The target is a polymerase beta nucleotidyltransferase domain-containing protein from Mucilaginibacter: MQSIAKYQQLMLPVLKKYQIRRASIFGSVAKGYDTAESDVDLLIETEPGFTLFNLLQLEEEMATLLHKRVDLVEFDAIKQSIKEEVLQSAVVIL
The starting binder is a nanobody, numbered sequentially along the chain shown: DVQLQASGGGSVQAGGSLRLSCVASQNIDDFLSVGWYRQVPGSQRERVALIKYAYIEYAGSVEGRFTISRDNAKNSIYLQMNNLKPEDSAVYYCRAKRADSYWGQGTQVTVSS

Modelled complex:
């Protein structure tokens, strides 16, 4: 298990490169029961003009950097019923 | 909470096709993602295909050969696998994700040369 602080340190330069406004880790990593095979779940808030192509590029770059699958979720793209469930465990990193 | 049942596996010769199905016990339209993973004994579970929002991702090794789809009225997720190769042999699992992940039990796919 790696600490959230280590993930934050690795990811911050890439998040800033893509001009991400806010980012939070959620899911098993945020709750502390992740395994070596767990995805890293990341909730992001983007600037206007951020495209689906940008999202896919960011996901791939993060996966290469972390040597783990990374699931990016845009805050504005998810339905309200799920937002509260996600936010309950989210740990802000940017 | 959410139960997923995968089916459609079996044995096929290289070059053949299979269609996997996964049925959810409830509506999953608003989930963050749905997808298919596969695992060979002794290896990590590998993501094969994912539907997330309005877009679809495939592993590079299956791109152009596999197609993920969904039928929301039937709470179902499908994986059409064409031009199968021996290296596609694995147990295939469906997954549906809200904040947490829910997994199916798996269905065996075996591709013989």
């Amino acid at each position: 298990m790696q600490s959230i602080a280590k993930y934050q340190q690795l990811m911050l330069p890439v998040l800033k490169k893509y001009q991400i406004r806010r980012a939070s880790i959620f899911g098993s990593v945020a709750k502390g029961y992740d395994t070596a095979e767990s995805d890293v779940d990341l909730l992001i808030e983007t600037e206007p003009g951020f495209t689906l192509f940008n999202l896919l590029q960011l996901e791939e770059e993060m996966a290469t950097l972390l040597h783990k699958r990374v699931d990016l979720v845009e805050f504005d793209a998810i339905k309200q019923s799920i937002k509260e469930e996600v936010l309950q465990s989210a740990v802000v990193i940017l | 909470d959410v139960q997923l049942q995968a089916s459609g596996g079996g044995s096929v010769q290289a070059g053949g096709s299979l269609r996997l199905s996964c049925v959810a016990s409830q509506n999953i339209d608003d989930f963050l993602s749905v997808g298919w993973y596969r695992q060979v004994p002794g290896s990590q579970r590998e993501r094969v295909a994912l539907i997330k929002y309005a877009y679809i991702e495939y592993a590079g090794s299956v791109e152009g050969r596999f197609t993920i789809s969904r039928d929301n009225a039937k709470n179902s997720i499908y994986l059409q696998m064409n031009n199968l190769k021996p290296e596609d042999s694995a147990v295939y699992y469906c997954r549906a994700k809200r904040a947490d992940s829910y997994w199916g039990q798996g269905t065996q796919v075996t591709v013989s040369s």
Every structure and every outcome described here was computed by a model, and none has been checked at the bench.

The first mutant was Y55L/K97H, one replacement in CDR2 and one in CDR3. Affinity for the target after Y55L/K97H: predicted to be about unchanged, so neither was carried forward. Binder Y55 had packed on the target's L52 and L56, and leucine kept both contacts. Binder K97 had formed a salt bridge with the target's D41; histidine packed on D41 instead and hydrogen-bonded to D41 and D71. My inference is that each newcomer did roughly the old job, one greasy and one polar.

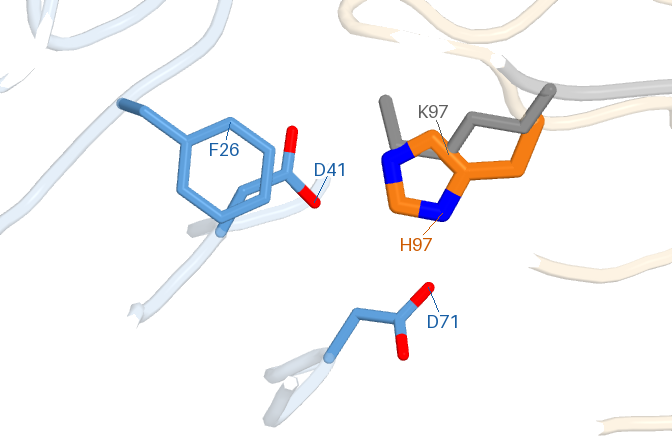
Close-up of K97H near the target's F26, D41 and D71, with the old side chain in gray, the new one in orange and the target's residues in blue. Here and below, any dashes link polar atoms that lie close in one sampled model; only those that persist from model to model count as bonds in the text.

Next came D30G/Y55R, in CDR1 and CDR2. Relative to the running best, still the starting design, D30G/Y55R was predicted to leave complex formation with the target about unaffected, and the running best stayed. Binder D30 had packed on the target's K79 and I82 and hydrogen-bonded to S81; glycine, with no side chain to offer, kept little of that. At position 55, arginine still packed on the target's L52 but no longer on L56. The contacts alone don't explain why those losses cost so little.

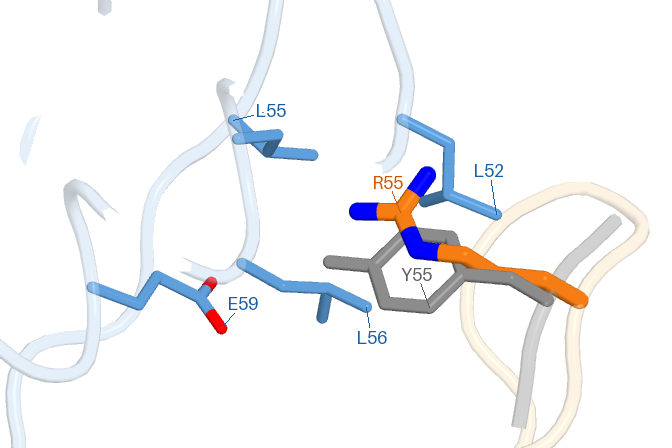
Close-up of Y55R beside the target's L52, L55, L56 and E59.

The third mutant, L50H/Y55F, changed two CDR2 positions. The sequence containing L50H/Y55F was predicted to bind the target with about the same tightness, and it was set aside. Binder residue 50 had no steady contact with the target either as leucine or as histidine. At 55, phenylalanine packed on the target's L52 and L56 just as tyrosine had. Losing the hydroxyl while keeping the aromatic ring probably changed little at this greasy patch.

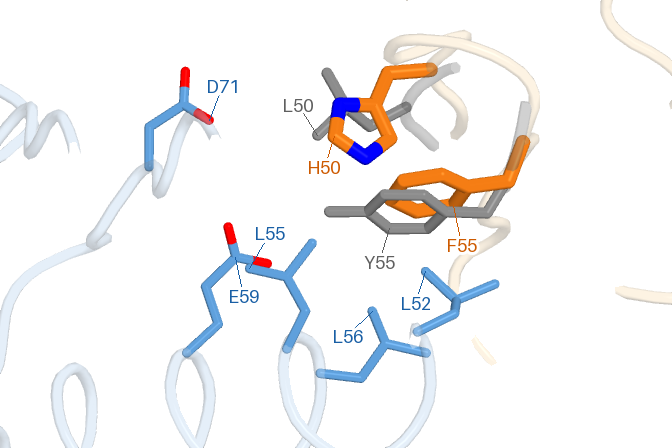
Close-up of Y55F and L50H, with the target's L52, L55, L56, E59 and D71.

Then K52Y/R98G/A99R, one replacement in CDR2 and two in CDR3. K52Y/R98G/A99R yielded a binder that, compared to the running best, was predicted to grip the target far less firmly, so the running best stayed. Binder K52 had made a salt bridge with the target's E59 and a hydrogen bond to the backbone of L72. R98 had paired with the target's E85, and A99 had packed on that same residue. The model found no placement for this mutant that could be trusted, so there are no new contacts to read. Two positive side chains facing acids were removed, which may have hurt, but the three replacements can't be separated.

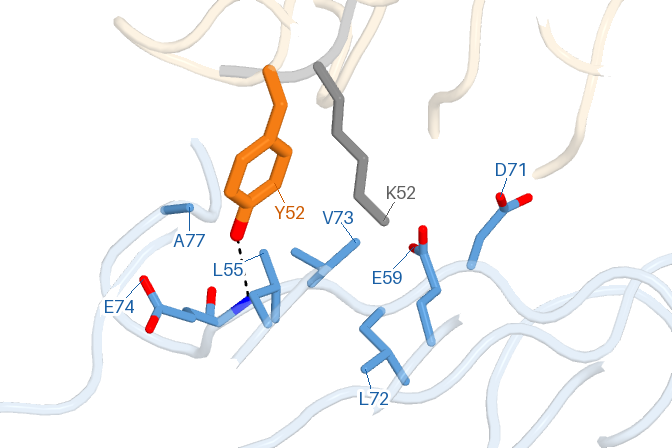
Close-up of K52Y around the target's L55, E59, D71, L72, V73, E74 and A77.

E57D, in CDR2, was tried alone. The E57D variant was expected to bind the target about as well as the running best, and it was not kept. Binder E57 had packed on the target's L56 while sitting close to E59, another acid. The shorter aspartate had no steady contact with the target. A helpful contact and an awkward one disappeared together, and perhaps they roughly cancelled.

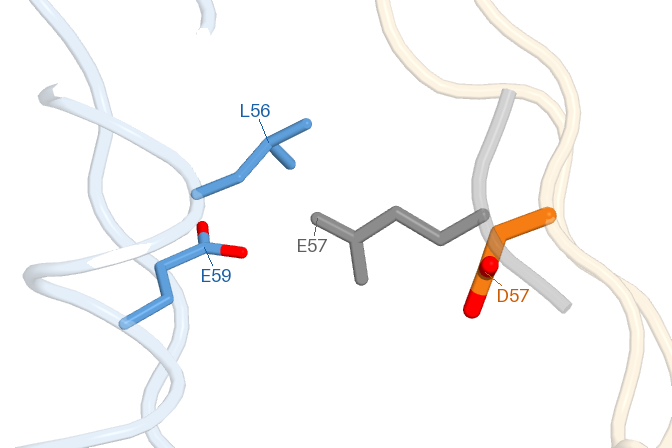
Close-up of E57D near the target's L56 and E59.

Another single replacement in CDR2 was K52H. With K52H in place, the binder was predicted to outbind the running best, and H52 was carried forward. The salt bridge from binder K52 to the target's E59 was gone, while the hydrogen bond to the backbone of L72 remained. Elsewhere, binder Y53 gained a hydrogen bond to the target's E74, E57 no longer crowded E59, and R47, in the framework, now packed on R69 despite the like charge. Those shifts are mixed, and they don't clearly explain the gain.

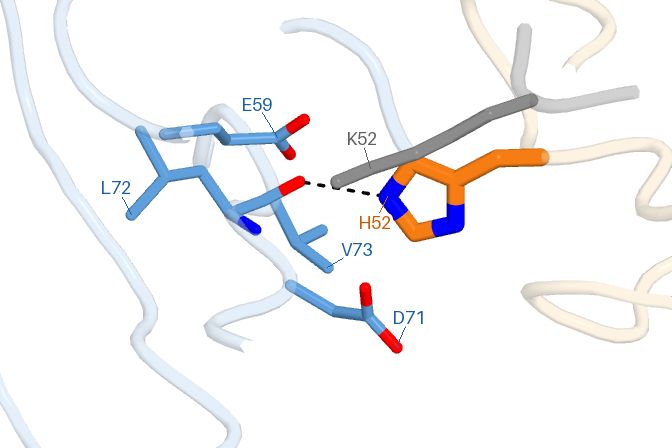
Close-up of K52H, with the target's E59, D71, L72 and V73.

On that new background came L32Q/Y53L/Y55H, touching CDR1 once and CDR2 twice. Affinity for the target after L32Q/Y53L/Y55H: predicted to be greatly reduced, so all three were dropped. Binder L32 had packed on the target's F26, V73, I78 and I82. Y53 had packed on V73, E74 and A77 and hydrogen-bonded to E74, and Y55 had packed on L52, L55, L56 and E59 and hydrogen-bonded to E59. No reliable pose came out for the mutant. A polar glutamine is a poor match for the hydrophobic cluster around L32, which is a reasonable suspicion, though this mutant doesn't isolate it.

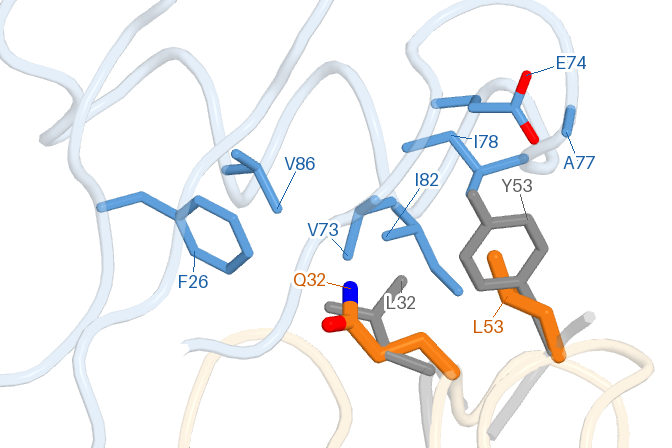
Close-up of L32Q and Y53L, the variant laid onto the earlier design's pose, with the target's F26, V73, E74, A77, I78, I82 and V86.

D30S/H52Y/Y55R followed, again spanning CDR1 and CDR2. Relative to the running best, D30S/H52Y/Y55R was predicted to strongly disfavor complex formation with the target, and the running best stayed. Before the change, binder D30 touched the target's K79, I82 and S81, H52 hydrogen-bonded to the backbone of L72, and Y55 covered the L52, L55, L56 and E59 patch. Once more the model gave no pose worth interpreting. Y55R had been tolerated earlier alongside D30G, whereas tyrosine at 52 had already appeared in one failed combination. That makes H52Y the likelier culprit, but only by inference.

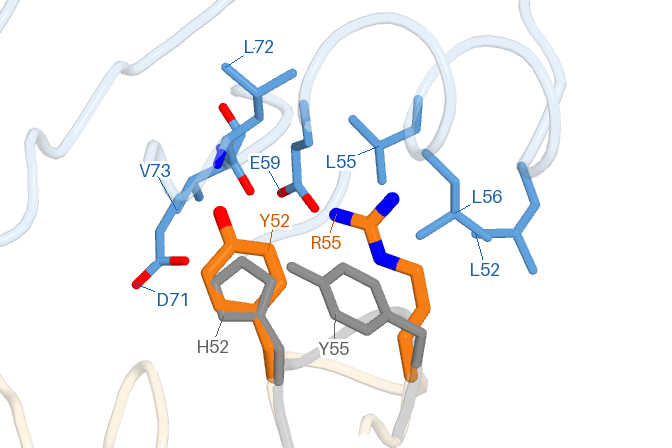
Close-up of H52Y and Y55R, the variant laid onto the earlier design's pose, with the target's L52, L55, L56, E59, D71, L72 and V73.

The next mutant, D30I/E57W/A99L, put larger hydrophobic side chains at one position in each CDR. The sequence containing D30I/E57W/A99L was predicted to bind the target more loosely, and it was rejected. Isoleucine at 30 had no steady contact, where aspartate had touched the target's K79, S81 and I82. At 57, a salt bridge with the target's R69 gave way to tryptophan packing on L52 and L56. Leucine at 99 added I82 to alanine's contacts with E85 and V86. The whole binder also shifted, and L32 lost F26. New greasy contact perhaps didn't repay the lost polar contacts, though the three changes remain tangled.

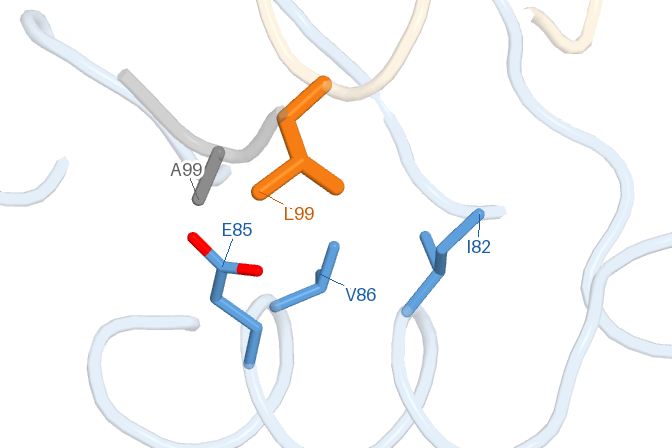
Close-up of A99L against the target's I82, E85 and V86.

Y53I, in CDR2, was made alone. Y53I yielded a binder that, compared to the running best, was predicted to grip the target about as firmly, so Y53 stayed for the moment. Binder Y53 had packed on the target's V73, E74 and A77 and hydrogen-bonded to E74, both side chain and backbone. Isoleucine gave all that up and packed on I78. Hydrophobic contact with I78 may have made good the lost polar contacts.

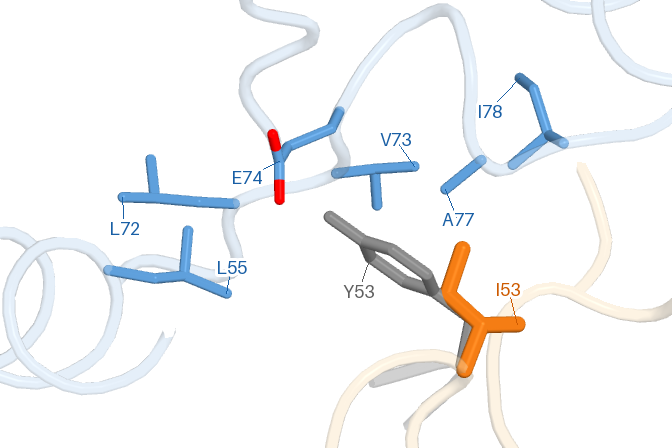
Close-up of Y53I near the target's L55, L72, V73, E74, A77 and I78.

That same replacement came back in I28L/Y53I/A54R, with one change in CDR1 and two in CDR2. The I28L/Y53I/A54R variant was expected to bind the target more tightly than the running best, and all three replacements were carried forward. Binder residue 28 made no steady contact before or after. I53 again packed on the target's I78. Position 54 changed most: alanine had only brushed L52 and L55, while arginine packed on L52 and E74 and formed a salt bridge with E74. Since Y53I alone had been neutral, the new charge pair is the likeliest source of the gain, although A54R was never tested by itself.

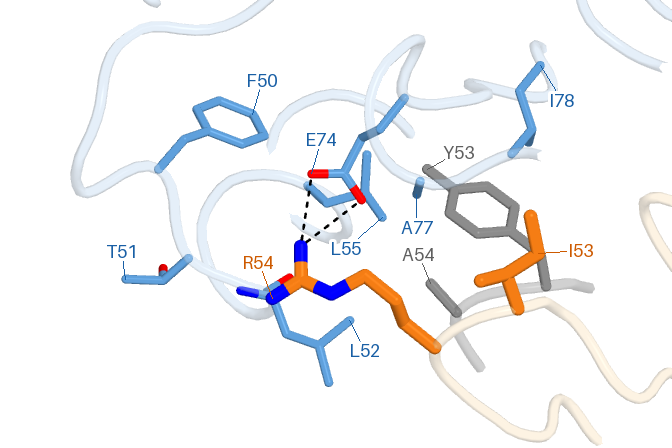
Close-up of Y53I and A54R around the target's F50, T51, L52, L55, E74, A77 and I78.

D30L/I53T/A99G then changed one residue in each CDR. With D30L/I53T/A99G in place, the binder was predicted to underperform the running best by a wide margin, and none of it was kept. Binder D30 had by now formed a salt bridge with the target's K79, which leucine could not make. Threonine at 53 lost the packing on I78, and glycine at 99 had only faint contact where alanine had packed on E85 and V86. All three sites lost contact at once, which probably explains the drop without ranking them.

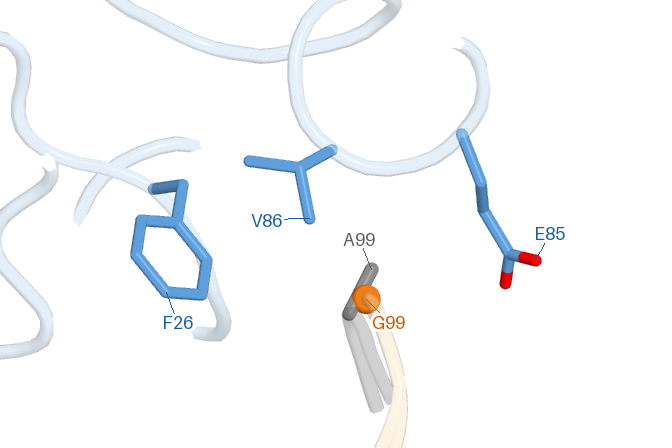
Close-up of A99G near the target's F26, E85 and V86.

Y55R returned, this time alone. Affinity for the target after Y55R: predicted to be about unchanged, so Y55 stayed. Arginine packed on the target's L52 and L56, as tyrosine had, and replaced the hydrogen bond to E59 with a salt bridge. It also came close to the target's R69, a like charge, and binder R54 lost its packing on E74. Gains and costs plausibly offset each other.

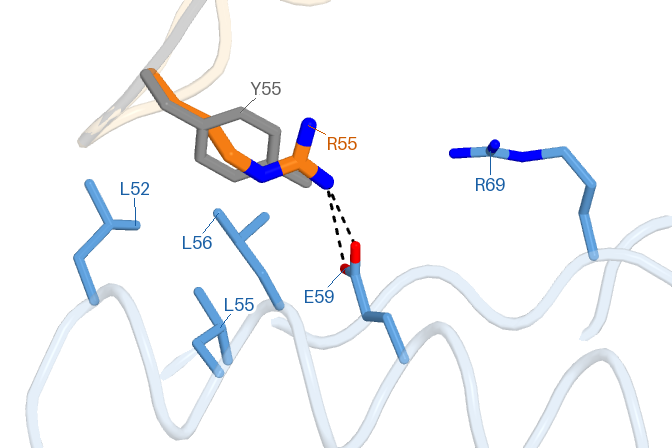
Close-up of Y55R with the target's L52, L55, L56, E59 and R69.

After that came H52K/R98K, in CDR2 and CDR3. Relative to the running best, H52K/R98K was predicted to favor complex formation with the target, and both lysines were carried forward. H52 had by then made only slight contact with the target's R69, whereas K52 formed a salt bridge with D71. That was a different partner from the E59 that lysine had paired with in the starting design. At 98, lysine still packed on E85 but lost arginine's salt bridge. The new pair with D71 probably helped, though the two replacements were never separated.

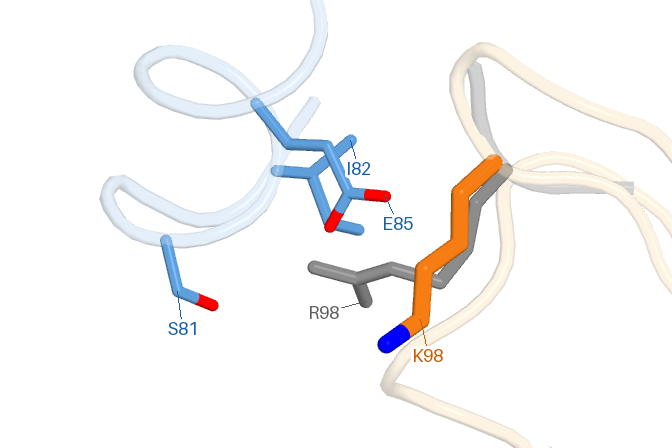
Close-up of R98K near the target's S81, I82 and E85.

A99Y, in CDR3, was a single replacement. The sequence containing A99Y was predicted to bind the target more loosely, so A99 stayed. Alanine had packed on the target's E85 and V86. Tyrosine reached much further, packing on F26, G27, K31 and S89 as well, with a hydrogen bond to the backbone of G27. Yet the neighboring D100 lost its salt bridge with the target's K31. The bulkier ring may have displaced a more valuable contact than those it added.

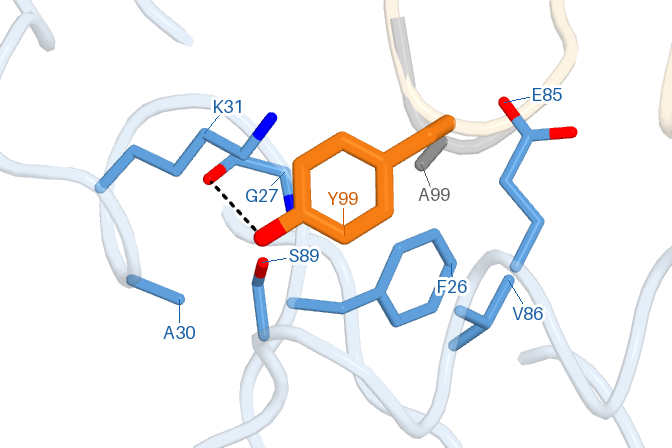
Close-up of A99Y with the target's F26, G27, A30, K31, E85, V86 and S89.

K52T/R54K/A99Y combined that tyrosine with two CDR2 replacements. K52T/R54K/A99Y yielded a binder that, compared to the running best, was predicted to grip the target far less firmly, and it was discarded. Threonine at 52 lost the salt bridge with the target's D71 and had no steady contact. Lysine at 54 kept a salt bridge with E74 and added one with D76. Y99 made much the same contacts as before, but the binder shifted, and D30 lost its salt bridge with K79. A99Y had been unfavorable alone; the further drop may reflect the charge lost at 52, but that isn't isolated.

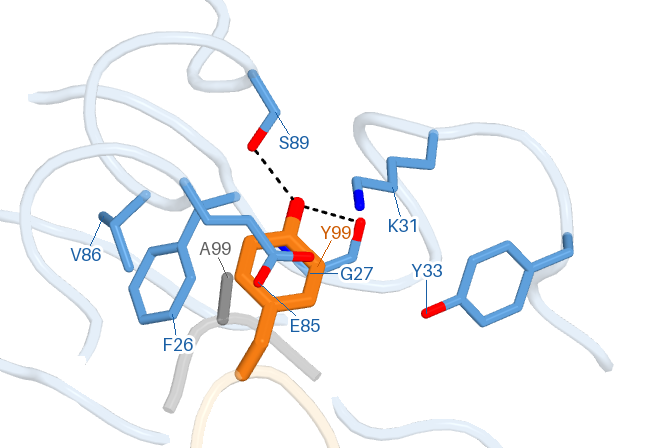
Close-up of A99Y in the combined mutant, with the target's F26, G27, K31, Y33, E85, V86 and S89.

Y55A tested position 55 with a very small side chain. The Y55A variant was expected to bind the target less tightly than the running best, and Y55 stayed. Tyrosine had packed on the target's L52 and L56 and hydrogen-bonded to E59; alanine made no steady contact. Binder K52 picked up a salt bridge with E59, but that evidently didn't compensate in the model. Alanine was probably just too small to fill the space.

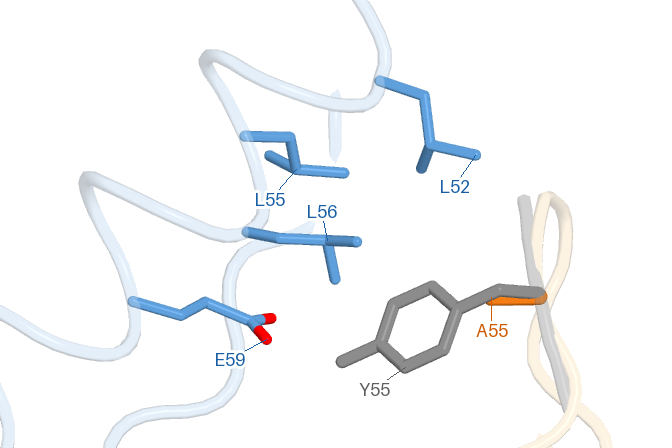
Close-up of Y55A beside the target's L52, L55, L56 and E59.

The overall best was therefore the design reached with H52K/R98K, predicted to bind far better than the start. It differs from the start by I28L, Y53I, A54R and R98K, since position 52 went from lysine to histidine and back: DVQLQASGGGSVQAGGSLRLSCVASQNLDDFLSVGWYRQVPGSQRERVALIKIRYIEYAGSVEGRFTISRDNAKNSIYLQMNNLKPEDSAVYYCRAKKADSYWGQGTQVTVSS

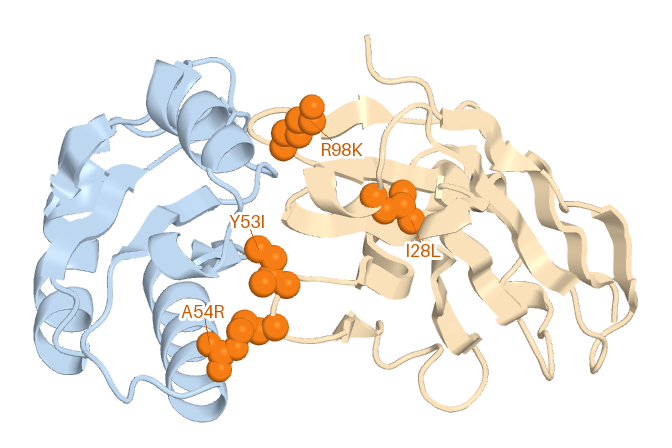
The whole final complex, with the target in pale blue, the binder in pale orange and the side chains that differ from the start as orange spheres.

So what do the predictions favor against this target? In CDR2, position 55 wants a side chain large enough to cover the target's L52 and L56. Tyrosine and arginine did equally well there, leucine and phenylalanine were tolerated in pairs, and alanine fell short. Position 54 seems to suit a positive charge facing the target's E74. Position 53 accepts tyrosine or isoleucine. Position 52 worked as lysine or histidine, depending on the background; tyrosine and threonine appeared there only in failed combinations, so they are best avoided, with some doubt.

In CDR3, position 99 favors a small alanine. Tyrosine was worse on its own, and glycine, leucine and arginine appeared only in losing combinations. Its neighbor D100 pairs with the target's K31, a contact worth protecting. Position 97 suits lysine or histidine near the target's D41, and position 98 accepts arginine or lysine beside E85.

In CDR1, L32 sits among the target's F26, V73, I78 and I82, where a greasy side chain makes sense, though its only replacement came in a failed trio. D30 pairs with K79 in the final design; leucine and isoleucine there came only with losses, yet glycine was once tolerated. Broadly, the predictions favor positive charges facing the target's acids, a filled groove at L52 and L56, and caution about adding bulk at 99.